# Designing a nanobody against a bacterial dUTP nucleotidohydrolase

The target is deoxyuridine 5'-triphosphate nucleotidohydrolase from bacteria, shown here as a sequence that may be one domain of the protein.

Target: MEQKQVKLMDIALARSGDKGNGSNVGVIARSPEIYAFLDKELTAARVADHFSEIALGGVTRYDLPNLNAFNFLLEESLGGGGTETLITDAQGKVHGLALLHMEVNIDESLLSTIKHD

Starting nanobody: QVQLQESGGGLVQAGGSLRLSCAASGRTDSILHMGWFRQAPGKEREFVAAIHWRRGTTNYADSVKGRFTISRDNAKNTVYLQMNSLKPEDTAVYYCAALAVESKYVVERYWGQGTQVTVSS

No experiment stands behind what follows: the structures and the effects on binding are all computational predictions. Residues are numbered sequentially along each chain.

## The second loop: positions 54 and 59

The first mutant changes Arg54 to Tyr in the nanobody's second binding loop (CDR2). In the starting design, Arg54 has no steady contact with the target. Against the target, the Arg54 to Tyr variant is predicted to perform far worse than the best design so far, so Arg54 stays. The model no longer settles on a binding pose it trusts, which leaves no new contacts to read. Tyr lacks Arg's positive charge, but since Arg54 wasn't holding anything steadily, the contacts don't explain so large a loss.

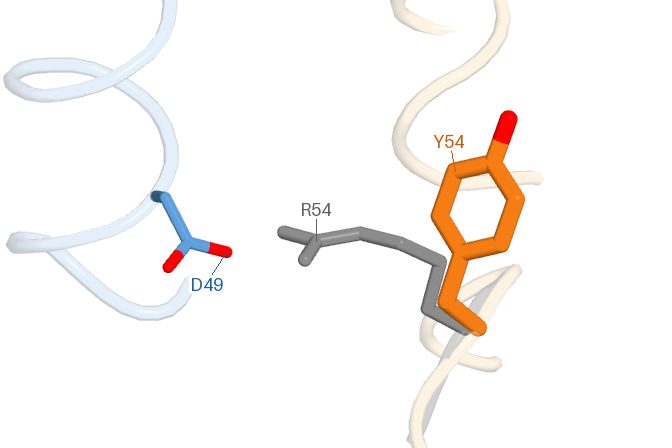
Close-up of Arg54 to Tyr laid onto the earlier design's pose, with the old side chain gray, the new one orange and the target's Asp49 blue. Only one of the repeated predictions is pictured each time, with dashes for its possible hydrogen bonds; the discussion ignores those that don't recur across predictions.

Next comes Asn59 to Tyr's neighbor in the same loop: Asn59 to Gln. Asn59 only grazes the target's Ile54. What Asn59 to Gln does, basically, is boost predicted binding, and the mutation is carried forward. The Gln side chain now hydrogen-bonds to the backbone of Ile54 and rests against that residue. Gln carries the same amide group as Asn on a longer side chain, so extra reach is the likely reason.

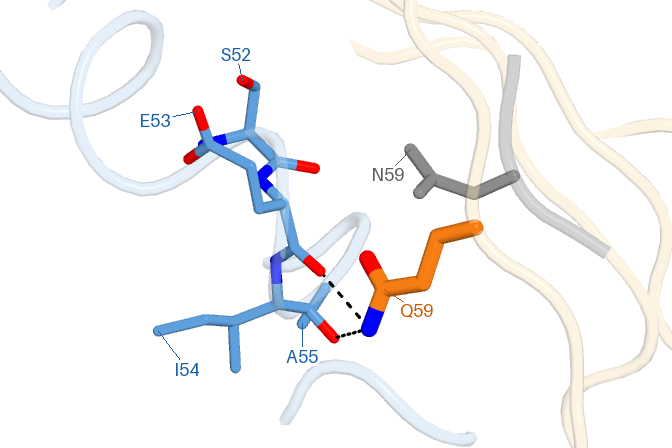
Close-up of Asn59 to Gln, with Ser52, Glu53, Ile54 and Ala55 of the target.

## Ser103 in the third loop, His33 in the first

Ser103 sits in the long third loop (CDR3), where it makes only a glancing contact with the target's Ala44. The mutation is Ser103 to Asn. The predicted outcome of Ser103 to Asn is a large loss of binding to the target, and Ser103 is kept. Once more the model finds no pose it is sure of. Asn is larger than Ser, and this spot may not tolerate the extra size, but the contacts can't confirm that.

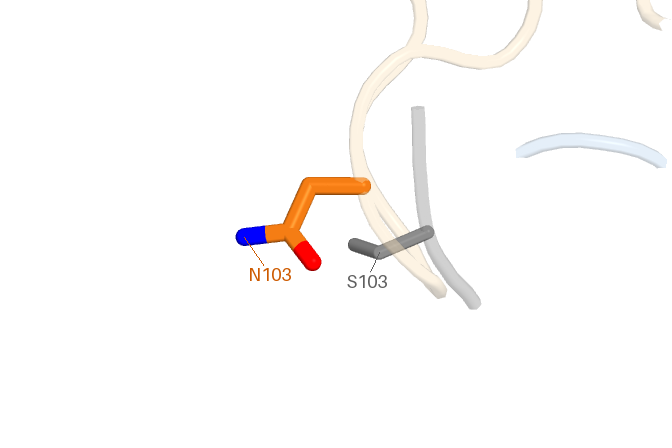
Close-up of Ser103 to Asn laid onto the earlier design's pose, where no target residue is close enough to be drawn.

In the first loop (CDR1), His33 lies against the target's Ser52 and Leu56. The mutation is His33 to Arg. It strengthens predicted binding to the target, and Arg33 joins the best design so far. Its side chain hydrogen-bonds to the backbone of Ser52 and Ala55 while still touching Ser52. Elsewhere, the binder's Arg109 gains a salt bridge with the target's Glu75 and gives up its packing on Leu56, and Arg54 loses a salt bridge with Asp49. Arg is longer than His and can form more hydrogen bonds, which probably helps it work along exposed backbone.

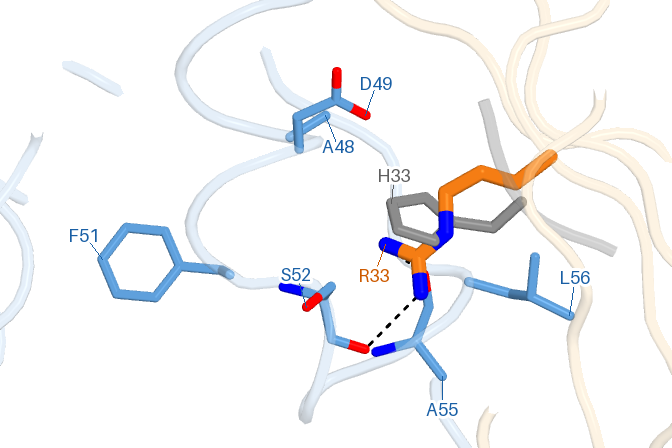
Close-up of His33 to Arg, with Ala48, Asp49, Phe51, Ser52, Ala55 and Leu56 of the target.

## Around Leu56: positions 33, 99 and 109

The next mutant makes three changes at once: Arg33 to Ser, Leu99 to Lys and Arg109 to Tyr. Arg33 has the backbone bonds just described, Leu99 packs against the target's Leu56 and Gly57, and Arg109 holds Glu75. Carrying all three, the binder is probably a much weaker one than the best design so far, and none is kept. Ser33 merely brushes Glu53, and Lys99 has only loose contacts. Tyr109 does better, hydrogen-bonding to the backbone of Leu56 and packing on Leu56, Gly57 and Ser77. But Tyr has no charge with which to replace the salt bridge. The three losses can't be separated here.

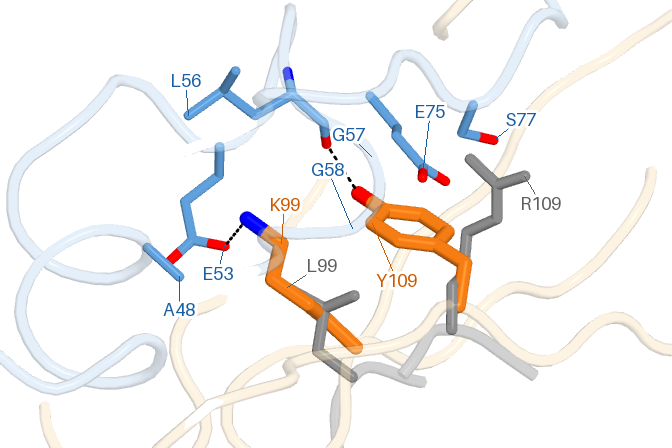
Close-up of Arg109 to Tyr and Leu99 to Lys, with Ala48, Glu53, Leu56, Gly57, Gly58, Glu75 and Ser77 of the target.

Another triple mutant follows: Trp53 to Met, Leu99 to Asn and Tyr105 to Ser. Trp53 has no steady contact with the target. Leu99 packs on Leu56 and Gly57. Tyr105 pairs with the target's Arg61 backbone to backbone, packs on Arg61 and Asp63, and hydrogen-bonds to Asp63. Effect on predicted affinity of the three together: beneficial, and all are carried forward. Asn99 now hydrogen-bonds through its side chain to the backbone of Ala55 and Gly57, and still touches Leu56. Ser105 keeps the backbone pairing and some packing on Arg61 but loses Asp63. Met53 touches nothing steadily. Arg33 also picks up bonds to the backbone of Ala48 and Asp49, and Arg109 packs on Leu56. Asn's polar side chain suits exposed backbone, which may be part of the gain, though no single mutation can be credited.

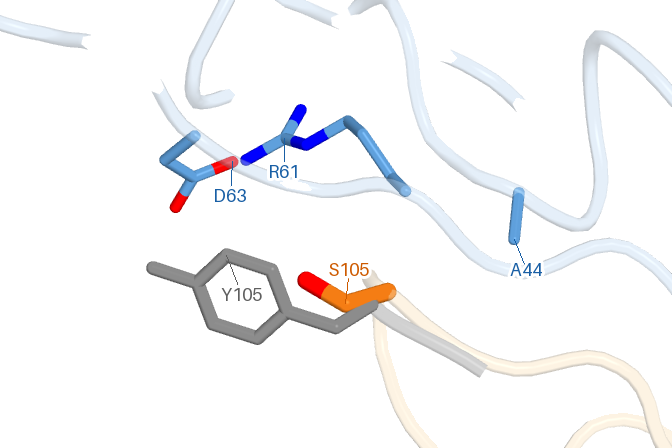
Close-up of Tyr105 to Ser, with Ala44, Arg61 and Asp63 of the target.

Three positions change again: Asn99 to Ile, Ser105 to His and Arg109 to Asn. In the best design so far, Asn99 and Ser105 make the contacts just described, while Arg109 packs on Leu56 and forms a salt bridge with the target's Glu76. Against the target, this triple variant is predicted to perform far worse than the best design so far, and it is dropped. Ile99 packs on Leu56 and Gly57 but loses the hydrogen bonds, as its side chain has no polar group. His105 regains a bond to Asp63. Asn109, shorter and uncharged, makes only slight contact with Gly57 and Gly58. The likely costs are the lost polar contacts at 99 and 109, in unknown proportion.

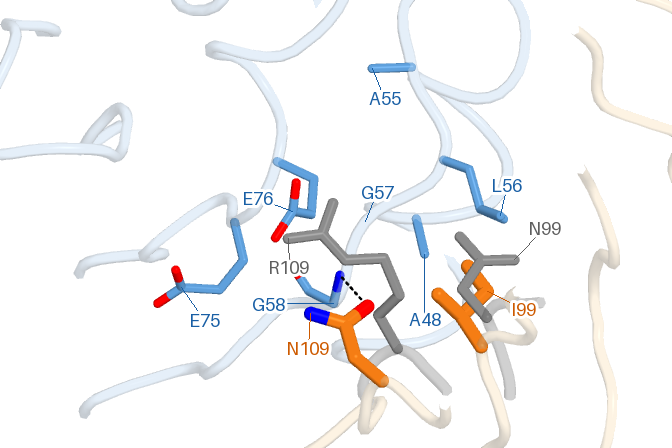
Close-up of Arg109 to Asn and Asn99 to Ile, with Ala48, Ala55, Leu56, Gly57, Gly58, Glu75 and Glu76 of the target.

## The edge of the third loop, and position 33 again

Ala97, at the start of the third loop, has a faint contact with Leu56. The mutation is Ala97 to Ile. What it does, basically, is reduce predicted binding, so Ala97 remains. Ile97 actually packs on Leu56, so the listed contacts don't explain the loss. The larger side chain may crowd its surroundings.

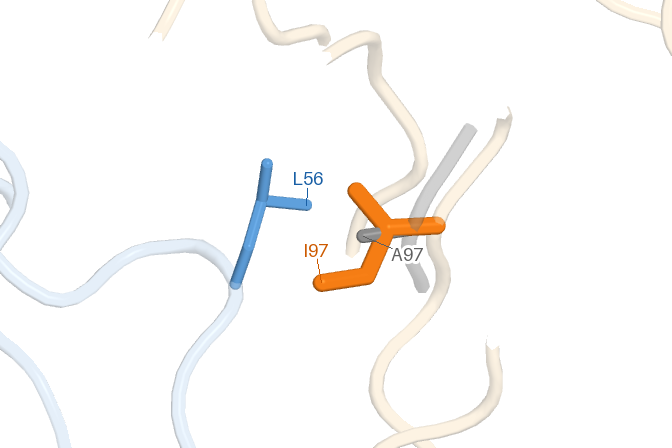
Close-up of Ala97 to Ile, with Leu56 of the target.

Position 33 now changes on its own, Arg33 to Tyr. Arg33 is hydrogen-bonded to the backbone of Ala48 and Asp49. The predicted outcome of Arg33 to Tyr is a loss of binding to the target, and Arg33 stays. The whole pose shifts. Tyr33 packs on Ser52, while the binder's Phe37, Ala50 and Asn99 lose their packing on Leu56, although Asn99 gains a bond to that residue's backbone. Tyr has no positive charge and fewer hydrogen-bonding groups than Arg, which probably makes it a poor substitute.

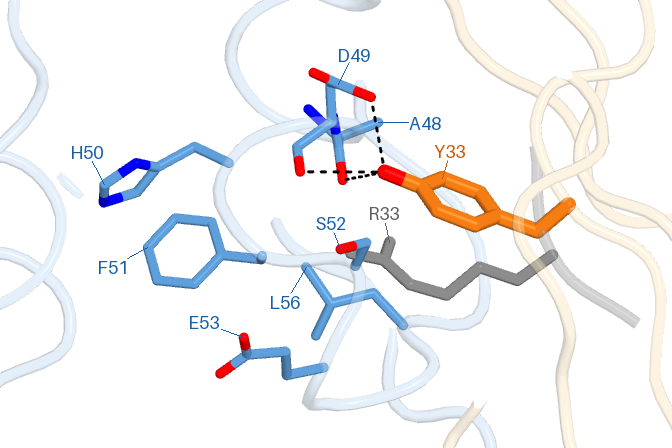
Close-up of Arg33 to Tyr, with Ala48, Asp49, His50, Phe51, Ser52, Glu53 and Leu56 of the target.

## Arg109 and the acidic patch

This mutant combines Gln59 to His, Val106 to Glu and Arg109 to Phe. By now Gln59 only skims Glu53 and Ile54, Val106 lightly touches Ala44, Val59 and Thr60, and Arg109 has its packing on Leu56 and salt bridge with Glu76. The trio weakens predicted binding to the target by a wide margin, and none is kept. His59 packs on Ile54, Glu106 touches just what Val106 did, and Phe109 packs on Leu56, Gly57 and Leu78. Phe adds greasy contact but can't pair with Glu76, a plausible part of the loss, though the three effects are tangled together.

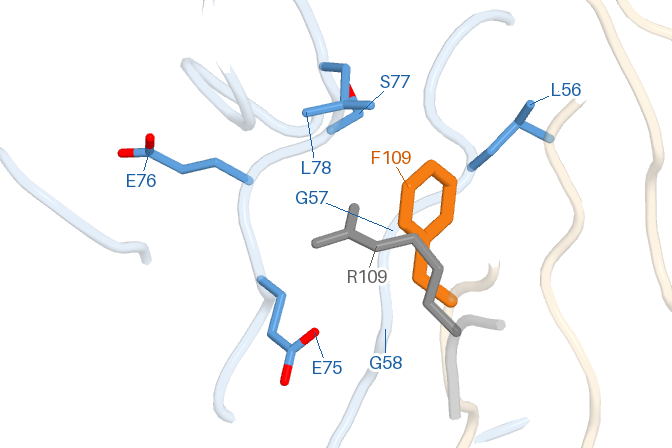
Close-up of Arg109 to Phe, with Leu56, Gly57, Gly58, Glu75, Glu76, Ser77 and Leu78 of the target.

A single mutation then tests the same position: Arg109 to Pro, replacing the same packing and salt bridge. Carrying it, the binder is probably weaker than the best design so far, and Arg109 is retained. Pro109 only grazes Leu56 and Gly58. With nothing else mutated, the loss follows from this change, most likely because Pro is short and uncharged.

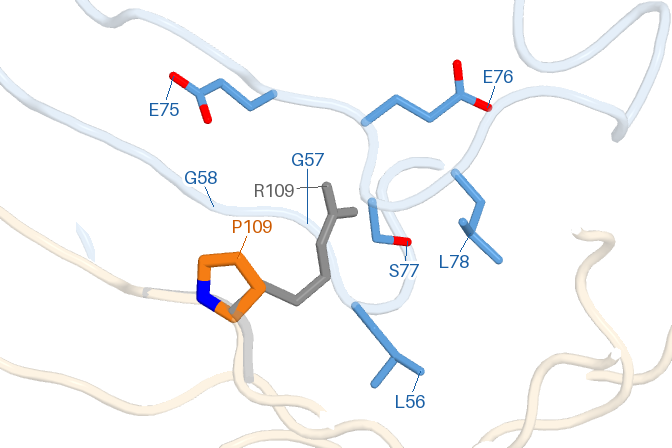
Close-up of Arg109 to Pro, with Leu56, Gly57, Gly58, Glu75, Glu76, Ser77 and Leu78 of the target.

## The hydrophobic side: positions 32, 35 and 107

Three mutations arrive together: Leu32 to Met, Gly35 to Ser and Val107 to Ile. Leu32 lightly touches Ala45 and Ala48, and Gly35 has a slight contact with Leu56. Val107 packs on Ala44, Ala45 and Ala48 and pairs with Val59 backbone to backbone. Effect on predicted affinity: detrimental, and all three are dropped. Met32 packs on both alanines, Ser35 has no steady contact, and Ile107 keeps the backbone pairing while packing on Ala44, Ala45 and Val59. Arg33, however, loses its bonds to Ala48 and Asp49, which may matter more than the added packing. The cause can't be assigned to one mutation.

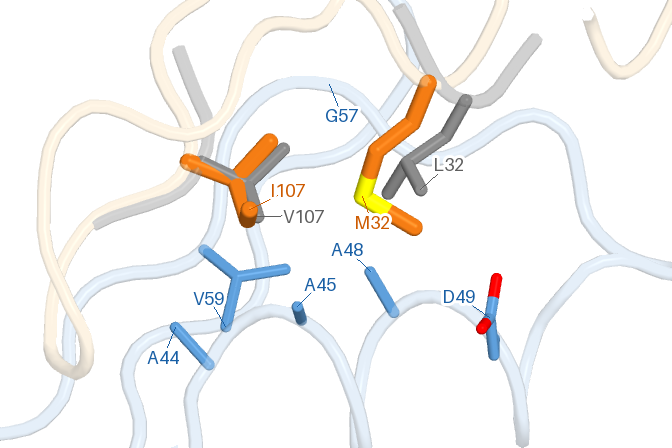
Close-up of Val107 to Ile and Leu32 to Met, with Ala44, Ala45, Ala48, Asp49, Gly57 and Val59 of the target.

Val107 to Ile is then made alone, starting from the same Val107 contacts. Against the target, it is predicted to perform worse than the best design so far, and Val107 stays. Ile107 packs on Ala44, Ala45, Gly58 and Val59 and keeps the backbone pairing, but Val101 loses its packing on Ala45. Ile is just slightly larger than Val, so a tight fit is the likely explanation.

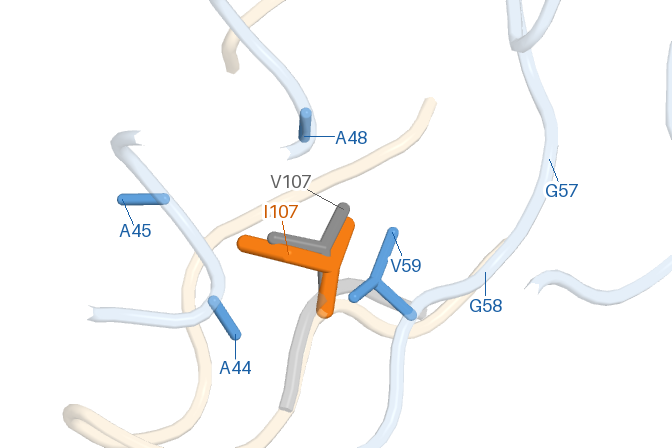
Close-up of Val107 to Ile, with Ala44, Ala45, Ala48, Gly57, Gly58 and Val59 of the target.

Leu32, with its light touch on Ala45 and Ala48, changes to Phe. What Leu32 to Phe does, basically, is sharply reduce predicted binding, and Leu32 is kept. Phe32 itself still makes only light contacts, now including Asp49. Around it, Arg33 loses its bond to the backbone of Asp49, His52 loses its hydrogen bond to Asp49, and Ala50 no longer packs on Leu56. The bulkier aromatic ring probably disturbs these neighbors.

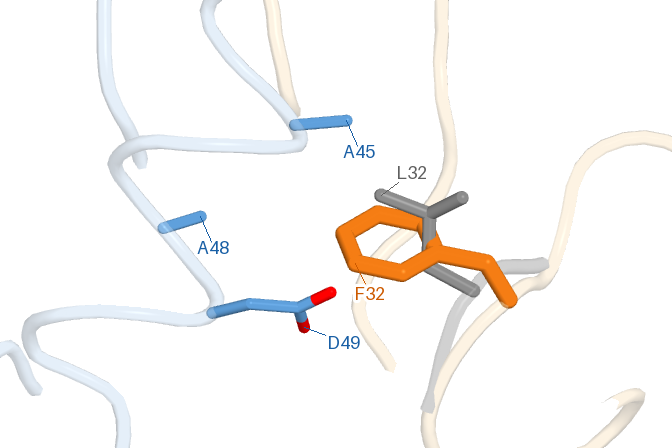
Close-up of Leu32 to Phe, the old binder laid onto the new pose, with Ala45, Ala48 and Asp49 of the target.

## Back to positions 59 and 35

Gln59, which skims Glu53 and Ile54, changes to Phe. The predicted outcome of Gln59 to Phe is no real change in binding to the target, and Gln59 is retained. Phe59 packs on Ser52 and Glu53. Phe loses the amide, but in this design the amide was no longer making a steady hydrogen bond, so there was probably little to lose.

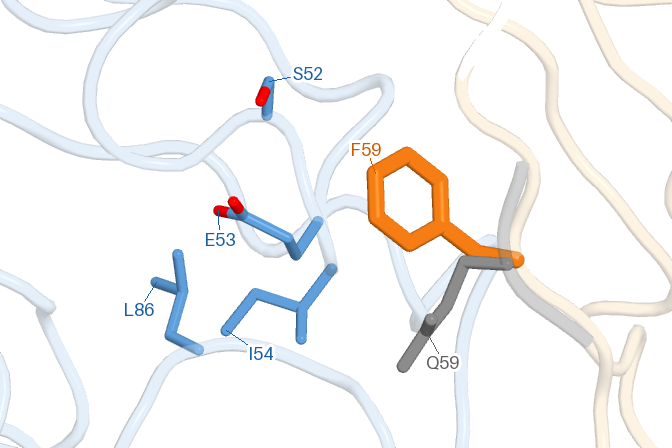
Close-up of Gln59 to Phe, with Ser52, Glu53, Ile54 and Leu86 of the target.

Gly35, with its faint contact to Leu56, changes to Asn. The mutation weakens predicted binding to the target, and Gly35 stays. Asn35 has no steady contact of its own. Arg33 loses its bond to Asp49, and Phe37 and Ala50 lose their packing on Leu56, while Asn99 gains a bond to the Leu56 backbone. Gly has no side chain, so any replacement adds bulk, which probably pushes on the surroundings.

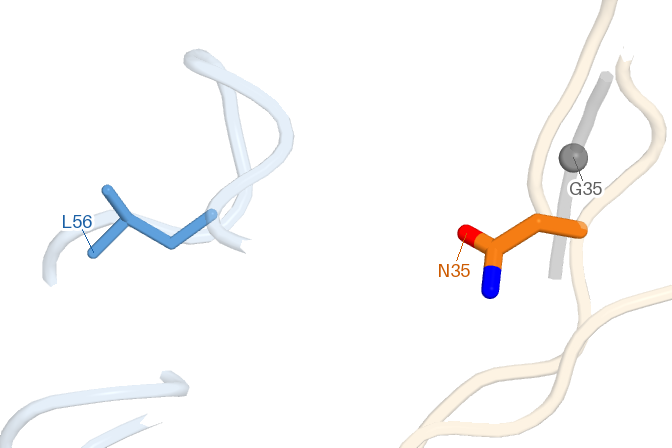
Close-up of Gly35 to Asn, with Leu56 of the target.

## The best design

The overall best is the mutant that introduced Met53, Asn99 and Ser105 on top of Gln59 and Arg33. It is predicted to bind far better than the starting nanobody.

Final nanobody: QVQLQESGGGLVQAGGSLRLSCAASGRTDSILRMGWFRQAPGKEREFVAAIHMRRGTTQYADSVKGRFTISRDNAKNTVYLQMNSLKPEDTAVYYCAANAVESKSVVERYWGQGTQVTVSS

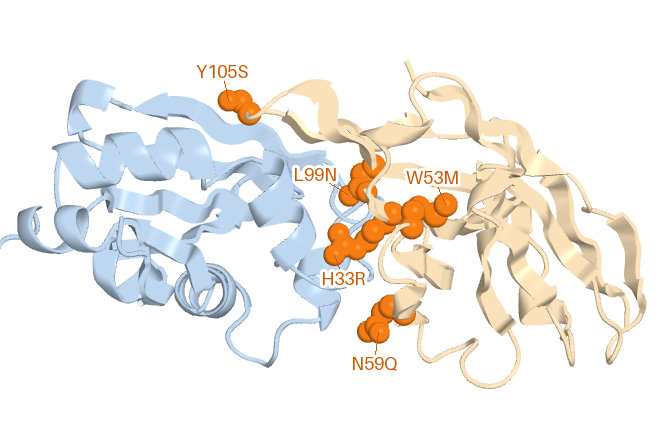
The whole final complex, with the target pale blue, the binder pale orange and the side chains that differ from the start as orange spheres.

## What this target wants from a binder

The predictions favor polar, reaching side chains where the target exposes backbone. Arg at position 33 is preferred over both His and Tyr in single changes. Asn at 99 fits the same idea, though it was only ever tested in company.

They also favor positive charge opposite the target's acids. Arg109 faces Glu76, and every replacement lost ground, although only Pro was tried alone. Lys104 with Asp39 and Arg55 with Asp49 look like similar anchors, but neither was mutated.

Around Ala44, Ala45 and Ala48, the predictions favor modest hydrophobic side chains: Val at 107, and Leu rather than Phe at 32. Small residues are best left at 35, 97 and 103, where each larger one tried cost binding. Position 59 is more forgiving, with Gln and Phe about equal in the final setting. Arg54 is worth keeping, even though its contacts don't show why.

The main thing to avoid is judging a mutation by its own new contacts. Ile97 gained packing and still lost, and Phe32 did its apparent harm through its neighbors.